Biochemist: The target is a DUF1844 domain-containing protein from Armatimonadota: MDKAAGEPKEPIDVHLLAAVMAEQLAGIAWCKLGLQPDPVTGKIEKDLDQAKTAIDLVAYLATVVDPKLDEDDRRRMNGLVRDLRLNYVEKRKEAGDGS

The starting nanobody, numbered sequentially along its chain, is: QVQLVESGGGLVQAGGSLRLSCTASGRTDSPNVFAWFRQAPGKEREFLATVTWGLGLTYYMDSVKGRFTISRDKGKNTVYLQMDSLKPEDTAVYYCTAIRLGIGSESYWGQGTQVTVSS

Structure prediction before any mutation:
């Protein structure tokens, strides 16, 4: 429930919520790629299966928000998805090589 | 609890520019969207623009698109509204809001900063 009288008259926008969810999942994807500390444990640990799940969700949410994005925002979102995917491939290759 | 402090308002000639700032303190890890609203005397509060905290994705109402730019600086916990090509019709109190979208959505409002555009 909103706290203040005179709150905004706009209802919750599903596309805005999807954008927020994509940002949160991208943050977790970086953690599962071993590139950022886990927010709960503080440790840097890979879990590439979870990374892939998070990245796939970010990519799907990106398609949901795309109609609302201007060209600069679209480039930023597309770049994020691309960077996550490239890092996933690199980390998966490292794990397969026994690194 | 998030506290918001707006600044940068003032008197400006038509055609001029101002940059508003909104600095967040307290539980600044909770909000995920920031927005600017304005309220002119005798009118309802008007939504202007939003920015997502993570990626900085933006959305603008048609009335300000092309003239106003919302942005954020995560390092300073600050959101900006750059206002260019100001018109007397932009005269209003401008409010910053911080919003946590999700389970138990919450919103927080600043005190407002006056912008007056003289013809």
């Amino acid at each position: 429930m909103d706290k203040a009288a005179g709150e905004p008259k706009e209802p919750i926008d599903v596309h805005l919520l999807a954008a927020v969810m994509a940002e949160q999942l991208a943050g977790i994807a970086w953690c599962k790629l071993g590139l950022q500390p886990d927010p709960v444990t503080g440790k840097i640990e890979k879990d590439l299966d979870q990374a892939k799940t998070a990245i796939d969700l970010v990519a799907y949410l990106a398609t949901v928000v795309d109609p609302k994005l201007d060209e600069d925002d679209r480039r930023r979102m597309n770049g994020l998805v691309r960077d996550l995917r490239l890092n996933y491939v690199e980390k998966r290759k490292e794990a397969g090589d026994g690194s | 609890q998030v506290q918001l402090v707006e600044s940068g308002g003032g008197l400006v000639q038509a055609g001029g520019s101002l940059r508003l700032s909104c600095t967040a303190s307290g539980r600044t890890d909770s909000p995920n969207v920031f927005a600017w609203f304005r309220q002119a005397p005798g009118k309802e509060r008007e939504f202007l623009a939003t920015v997502t905290w993570g990626l900085g994705l933006t959305y603008y109402m048609d009335s300000v698109k092309g003239r106003f730019t919302i942005s954020r600086d995560k390092g300073k916990n600050t959101v900006y509204l750059q206002m260019d090509s100001l018109k007397p019709e932009d005269t209003a109190v401008y409010y910053c809001t911080a919003i946590r979208l999700g389970i138990g959505s919450e919103s927080y409002w600043g005190q407002g900063t006056q912008v007056t555009v003289s013809s």

Structural biologist: All structures and changes in binding here are computed, and none is confirmed by measurement.

Biochemist: Does Gly54His + Gly56Asp in the binder's CDR2 leave binding intact? Gly54's backbone hydrogen-bonds to target Glu23, while Gly56 grazes target Glu23, Asp73 and Arg76.

Structural biologist: No, it is predicted to impair binding, and no reliable complex emerges. The loop may need glycine's small size or flexibility, and aspartate could repel the nearby acids.

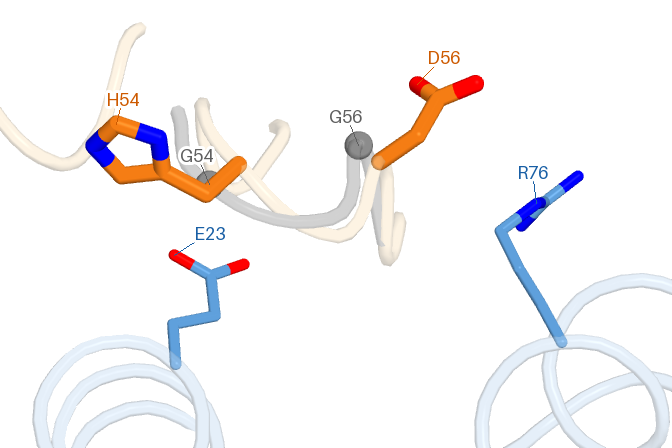
Gly54His and Gly56Asp near Glu23 and Arg76, with old side chains gray, new ones orange and target residues blue. Each close-up shows one of several predicted models, with close polar atoms joined by dashes; the discussion ignores those that don't recur across predictions.

Biochemist: If we swap in Thr52Pro + Gly102Ala, does the binder hold on differently? Thr52 in CDR2 hydrogen-bonds to target Glu23; Gly102 in CDR3 makes no consistent contact.

Structural biologist: Yes, it loses hold in the prediction, and its placement becomes uncertain. Proline lacks threonine's hydroxyl and constrains the backbone, a plausible cause, though the alanine may contribute.

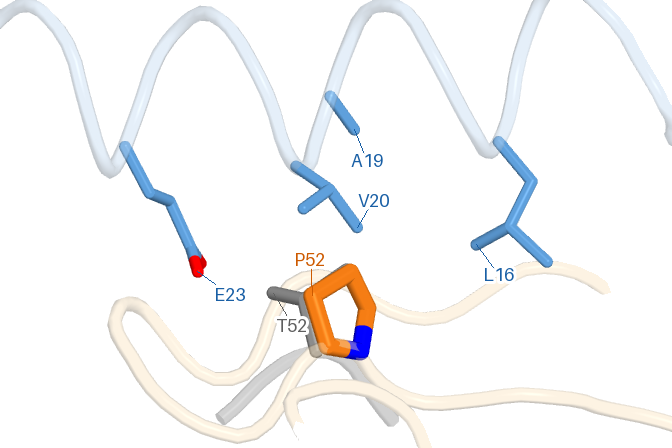
Thr52Pro beside target Leu16, Ala19, Val20 and Glu23.

Biochemist: Is Tyr59Phe + Ile99Arg worth it? Neither Tyr59 in CDR2 nor Ile99 in CDR3 touches the target consistently.

Structural biologist: Probably, yes. A large gain is predicted, making this the best design so far. Phe59 packs against target Leu16 and Lys68, and Arg99 forms a salt bridge with target Glu10. Binder Thr50 also reaches Leu16, although binder Phe47 and Leu101 lose contact with Glu10 and Leu17, respectively. Shedding a hydroxyl may let the ring settle into a greasy patch, but the charge pairing could matter too.

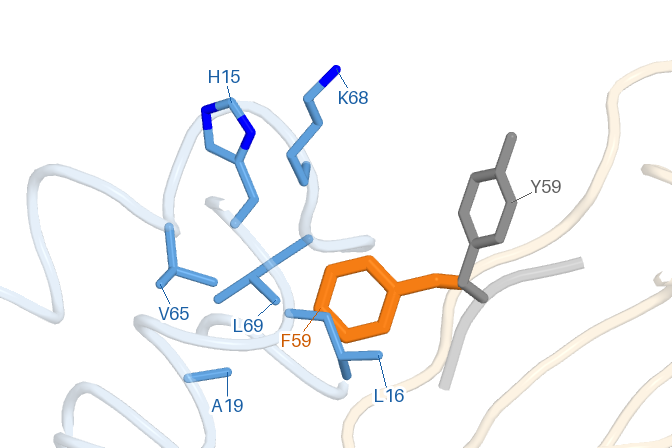
Tyr59Phe among target His15, Leu16, Ala19, Val65, Lys68 and Leu69.

Biochemist: With those carried forward, what would you anticipate from Thr58Ile + Arg100Lys? Thr58 in CDR2 hydrogen-bonds to target Asp73 through backbone and side chain; Arg100 in CDR3 brushes target Gln24.

Structural biologist: A predicted decline. Ile58 keeps only the backbone bond, Lys100 has no stable partner, and binder Leu101 leaves target Val20. Isoleucine cannot replace the hydroxyl's bond, and changing residue 100 may disturb its neighbour.

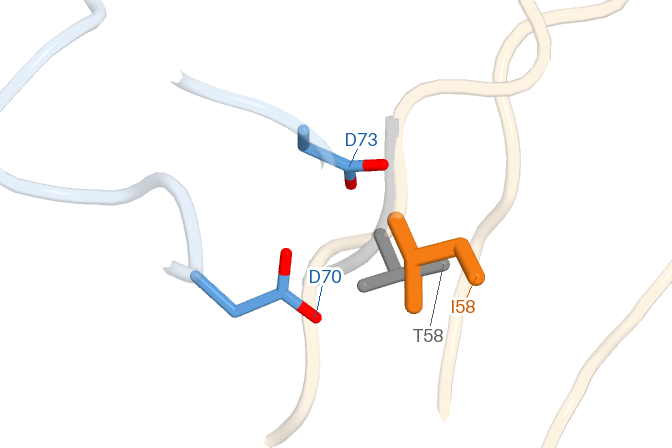
Thr58Ile beside target Asp70 and Asp73.

Biochemist: Does Gly54Ala + Ser107Arg preserve binding? Gly54 has that backbone bond to target Glu23, and Ser107 in CDR3 has no regular partner.

Structural biologist: Yes, predicted binding is essentially untouched, so the best design so far stands. Ala54 packs on Glu23 in place of the bond, and Arg107 just skims target Pro8. Other contacts come and go, perhaps cancelling out. A methyl group seems to fit at 54.

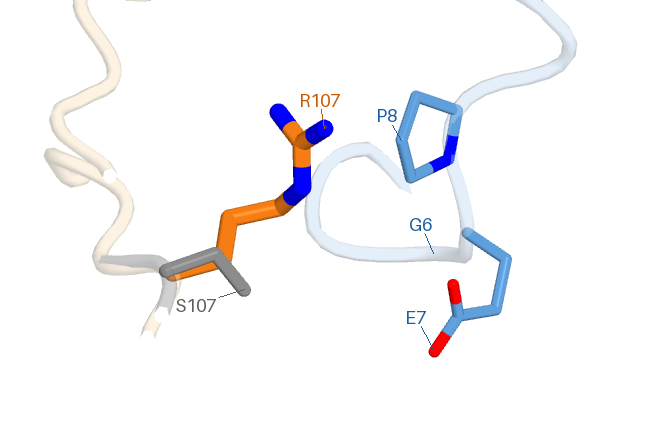
Ser107Arg near target Gly6, Glu7 and Pro8.

Biochemist: Does Asn32Arg + Leu55Tyr change the hold? Asn32 in CDR1 rests on target Val20. Leu55 in CDR2 packs against target Glu23, Met77 and Leu80, with backbone bonds to Glu23 and Arg76.

Structural biologist: Not really; the prediction is much as before, and neither is kept. Arg32 stays on Val20 and adds a hydrogen bond to target Gln24. Tyr55 retains the backbone bonds but loses Met77. Both sites appear to accept larger side chains.

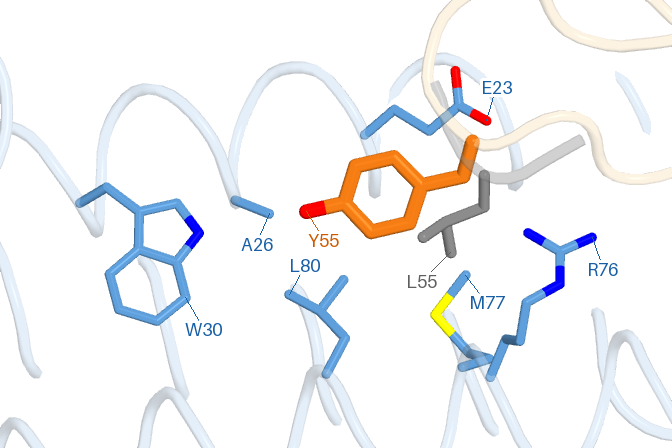
Leu55Tyr near target Glu23, Arg76, Met77 and Leu80.

Biochemist: I'm thinking about Gly56Trp + Arg100Gln. Gly56 lightly touches target Glu23, Asp73 and Arg76, as Arg100 does Gln24. Worth it?

Structural biologist: Probably not; binding is predicted to fall. Trp56 bonds to Arg76 through its backbone, but its ring finds no packing. Gln100 has no lasting contact, and binder Leu101 again leaves target Val20, suggesting that Arg100 helps position CDR3.

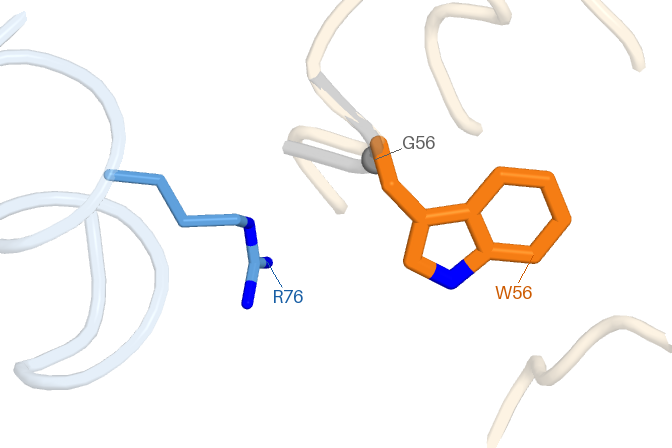
Gly56Trp beside target Arg76.

Biochemist: What would you expect from Thr52Gln + Gly102Asn? Thr52 bonds to target Glu23, and Gly102 now grazes target Leu17.

Structural biologist: A steep predicted decline, with no dependable binding position. Glutamine can donate hydrogen bonds, but may be too long to do so from threonine's place. Asn102 could also be responsible.

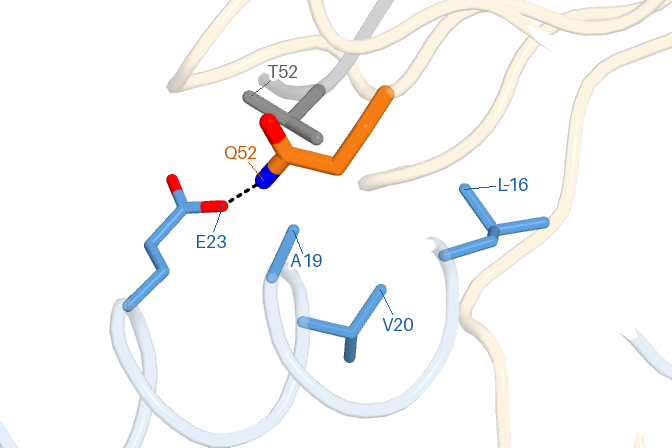
Thr52Gln beside target Leu16, Ala19, Val20 and Glu23.

Biochemist: Does binding survive Leu57Val + Arg100His? Leu57 in CDR2 packs against target Leu69 and Asp73, and Arg100 is just within reach of Gln24.

Structural biologist: It is predicted to weaken. Val57 only skims the surrounding target residues, while His100 still brushes Gln24. The shorter valine probably underfills its site, though losing the arginine may also cost something.

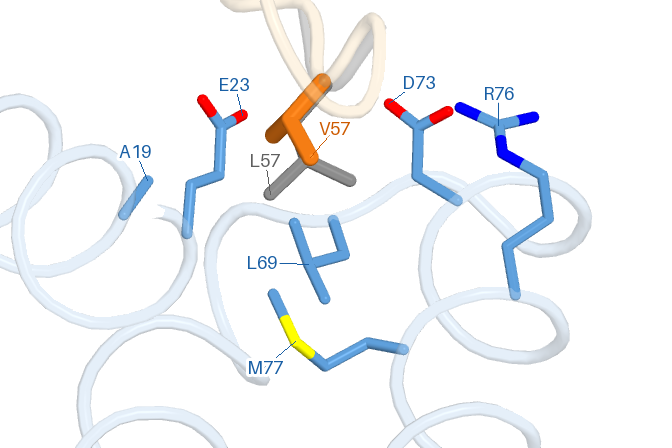
Leu57Val among target Ala19, Glu23, Leu69, Asp73, Arg76 and Met77.

Biochemist: Would Gly56Asn + Phe59Asp alter the hold? Gly56 sits loosely by target Glu23, Asp73 and Arg76, and Phe59 lies against target Leu16 and Lys68.

Structural biologist: Yes, the modelled hold drops sharply, and no trustworthy complex remains. Aspartate would replace a ring with a charge on a largely hydrophobic surface, and asparagine may strain the loop.

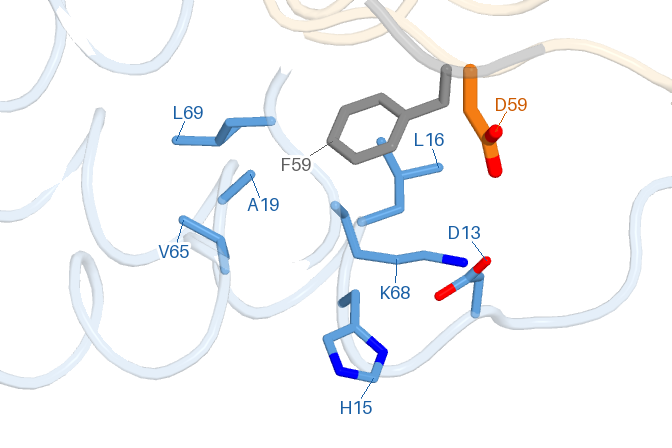
Phe59Asp near target Leu16, Ala19, Val65, Lys68 and Leu69.

Biochemist: Is Leu57Val + Phe59Tyr worthwhile? Leu57 covers target Leu69 and Asp73, while Phe59 covers Leu16 and Lys68.

Structural biologist: Probably not; a large loss is predicted, and the binder cannot be placed reliably. This is a bigger drop than with the earlier Val57 candidate, which casts suspicion on the restored hydroxyl, although the accompanying mutations differ.

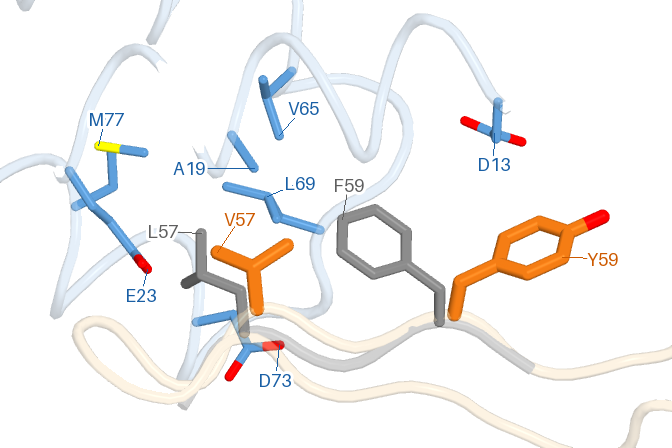
Leu57Val and Phe59Tyr laid onto the earlier design's pose, near target Ala19, Val65, Leu69, Asp73 and Met77.

Biochemist: What do you anticipate for Phe59Tyr + Ser107Asp? Phe59 packs on target Leu16 and Lys68; Ser107 has no fixed contact.

Structural biologist: A large decline in predicted binding. Tyr59 still meets both residues, and Asp107 just reaches target Lys9, so the contacts don't explain it. Burying a hydroxyl may be costly, or the added acid may suit this acidic target poorly.

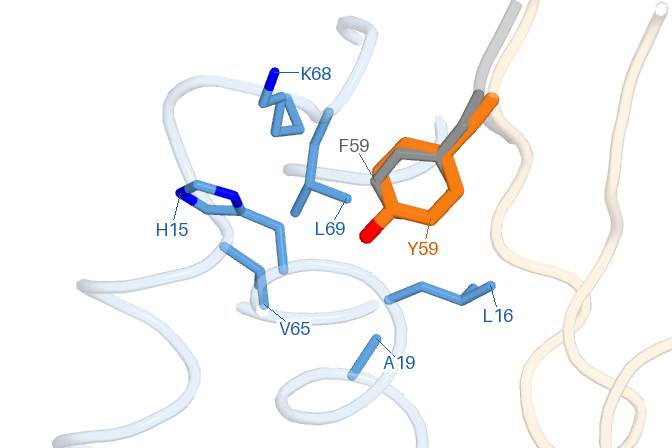
Phe59Tyr among target His15, Leu16, Ala19, Val65, Lys68 and Leu69.

Biochemist: Does Gly54Leu + Phe59Tyr leave binding intact? That changes the glycine bonded to target Glu23 and the ring against target Leu16 and Lys68.

Structural biologist: No, it is predicted to impair binding severely, leaving no credible arrangement. Leucine may crowd a spot that accepts alanine. Tyr59 also recurs in large losses with different partners, which suggests phenylalanine matters there.

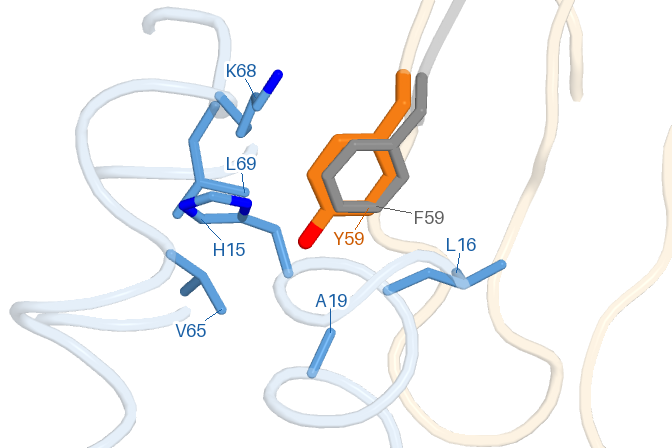
Phe59Tyr near target Leu16, Val65, Lys68 and Leu69.

Biochemist: If we swap in Asn32Gln + Thr58Arg, does the grip change? Asn32 touches target Val20, and Thr58 hydrogen-bonds to target Asp73.

Structural biologist: Yes, it is predicted to hold on better and becomes the best design so far. Gln32 stays on Val20. Arg58 keeps the backbone bond and forms salt bridges with target Asp70 and Asp73, despite the like charge of target Arg76 nearby. Binder Phe37 and Leu101 also pick up target Glu10 and Leu17, respectively. Charge pairing is a likely reason, though the two mutations aren't separated.

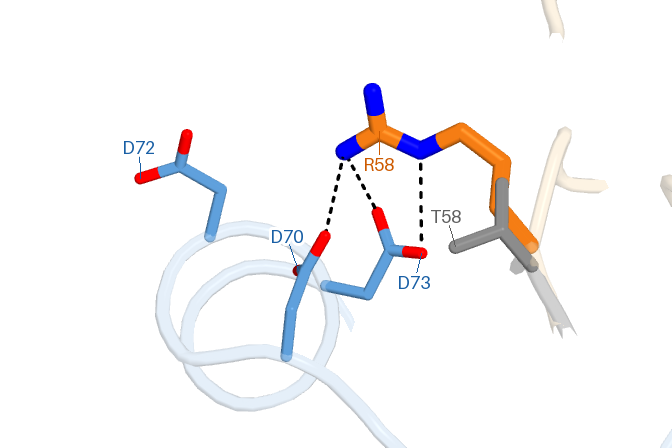
Thr58Arg beside target Asp70, Asp72 and Asp73.

Biochemist: Building on that, is Thr52Asn + Leu101Phe worth it? Thr52 bonds to and packs against target Glu23; Leu101 in CDR3 rests on target Leu16, Leu17 and Val20.

Structural biologist: Probably not; predicted binding falls steeply, with no convincing complex. Asparagine may miss threonine's bonding geometry, or phenylalanine may be too bulky for leucine's place.

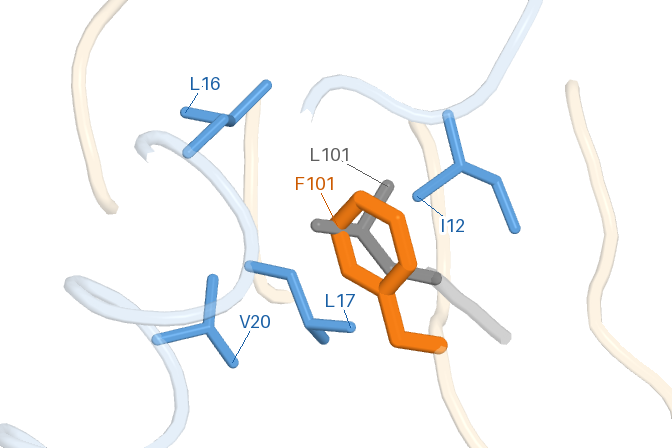
Leu101Phe near target Ile12, Leu16, Leu17 and Val20.

Biochemist: What would you expect of Gly56Lys + Arg58His? Gly56's backbone now bonds to target Arg76, and Arg58 pairs with target Asp70 and Asp73.

Structural biologist: A predicted decline. Lys56 keeps the backbone bond and His58 hydrogen-bonds to Asp73, but the salt bridges vanish and binder Thr50 leaves target Leu16. Shorter and mostly neutral, histidine probably suits these acids less well, while lysine brings positive charge near Arg76.

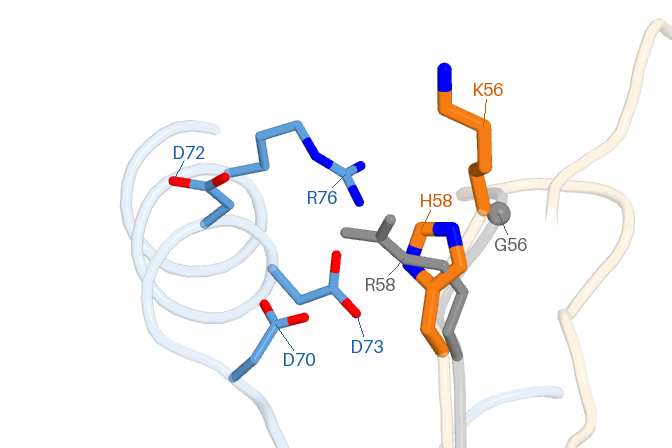
Gly56Lys and Arg58His near target Asp70, Asp72, Asp73 and Arg76.

Biochemist: Does Gly56Trp + Phe59Asp preserve binding? Gly56 bonds to target Arg76, and Phe59 now nestles among target Leu16, Ala19, Val65, Lys68 and Leu69.

Structural biologist: No, a large loss is predicted, and the binder's position is unresolved. An earlier Trp56 candidate still docked, so putting aspartate in the hydrophobic pocket is the likelier cause.

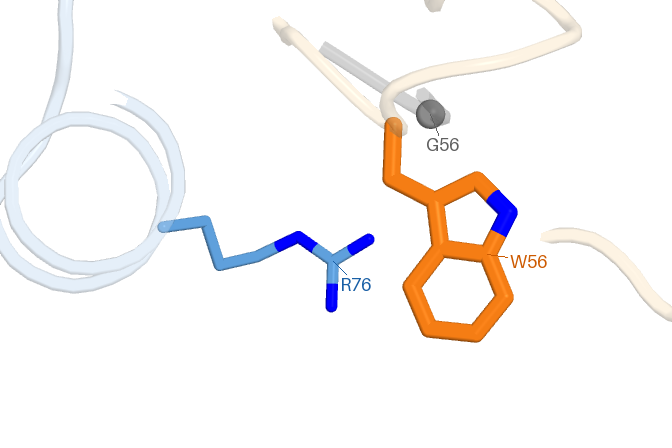
Gly56Trp next to target Arg76.

Biochemist: Does Leu57Phe + Gly102Ser change the hold? Leu57 packs on target Leu69 and Asp73, and Gly102 now skims target Ile12.

Structural biologist: Yes, the modelled hold improves, and both mutations are kept. Phe57 retains those contacts and extends to target Arg76 and Met77, while Ser102 has no persistent partner. The ring probably fills space that leucine and valine leave open, though serine could help indirectly.

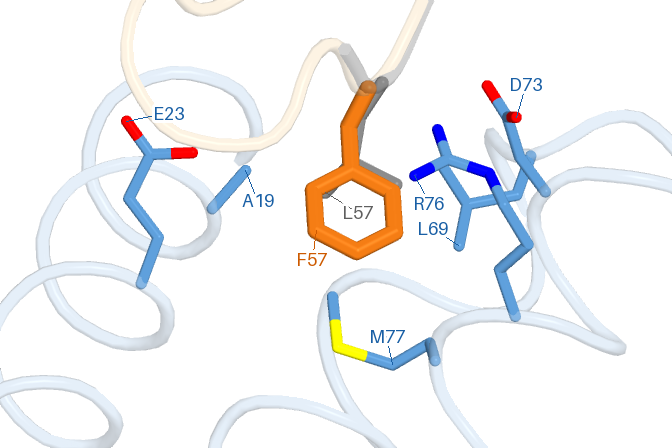
Leu57Phe among target Ala19, Glu23, Leu69, Asp73, Arg76 and Met77.

Biochemist: Which design is best overall?

Structural biologist: That one, carrying Asn32Gln + Leu57Phe + Thr58Arg + Tyr59Phe + Ile99Arg + Gly102Ser. It has a confidently modelled interface and is predicted to bind far better than the start: QVQLVESGGGLVQAGGSLRLSCTASGRTDSPQVFAWFRQAPGKEREFLATVTWGLGFRFYMDSVKGRFTISRDKGKNTVYLQMDSLKPEDTAVYYCTARRLSIGSESYWGQGTQVTVSS

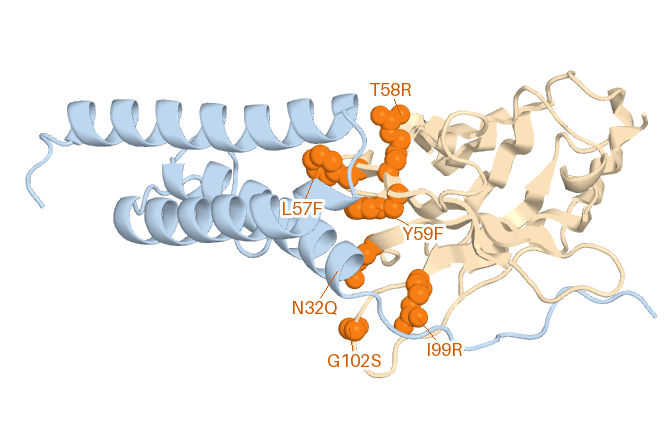
The whole final complex, with the target pale blue, the binder pale orange and side chains that differ from the start as orange spheres.

Biochemist: So what does this target want from a binder?

Structural biologist: The predictions favor hydrophobic packing on its helices, with polar partners for its acids. CDR2 carries much of the interface: Phe59 among target Leu16, Ala19, Val65 and Leu69, Phe57 against Leu69 and Met77, and a long, positive Arg58 at Asp70 and Asp73. Binder Thr52 supplies a hydroxyl to target Glu23, while the backbone from 54 to 56 bonds to Glu23 and Arg76.

In CDR3, they favor Leu101 over target Leu16, Leu17 and Val20, Arg100 beside it, and Arg99 toward target Glu10, whose backbone it hydrogen-bonds to in the final model. Binder positions 32 and 55 look more forgiving.

The predictions argue against a hydroxyl or charge at 59, a smaller residue at 57, isoleucine or histidine at 58, anything much larger than alanine at 54, and replacing Thr52, Gly56 or Arg100. Because the mutations come in pairs, each of these preferences is an inference.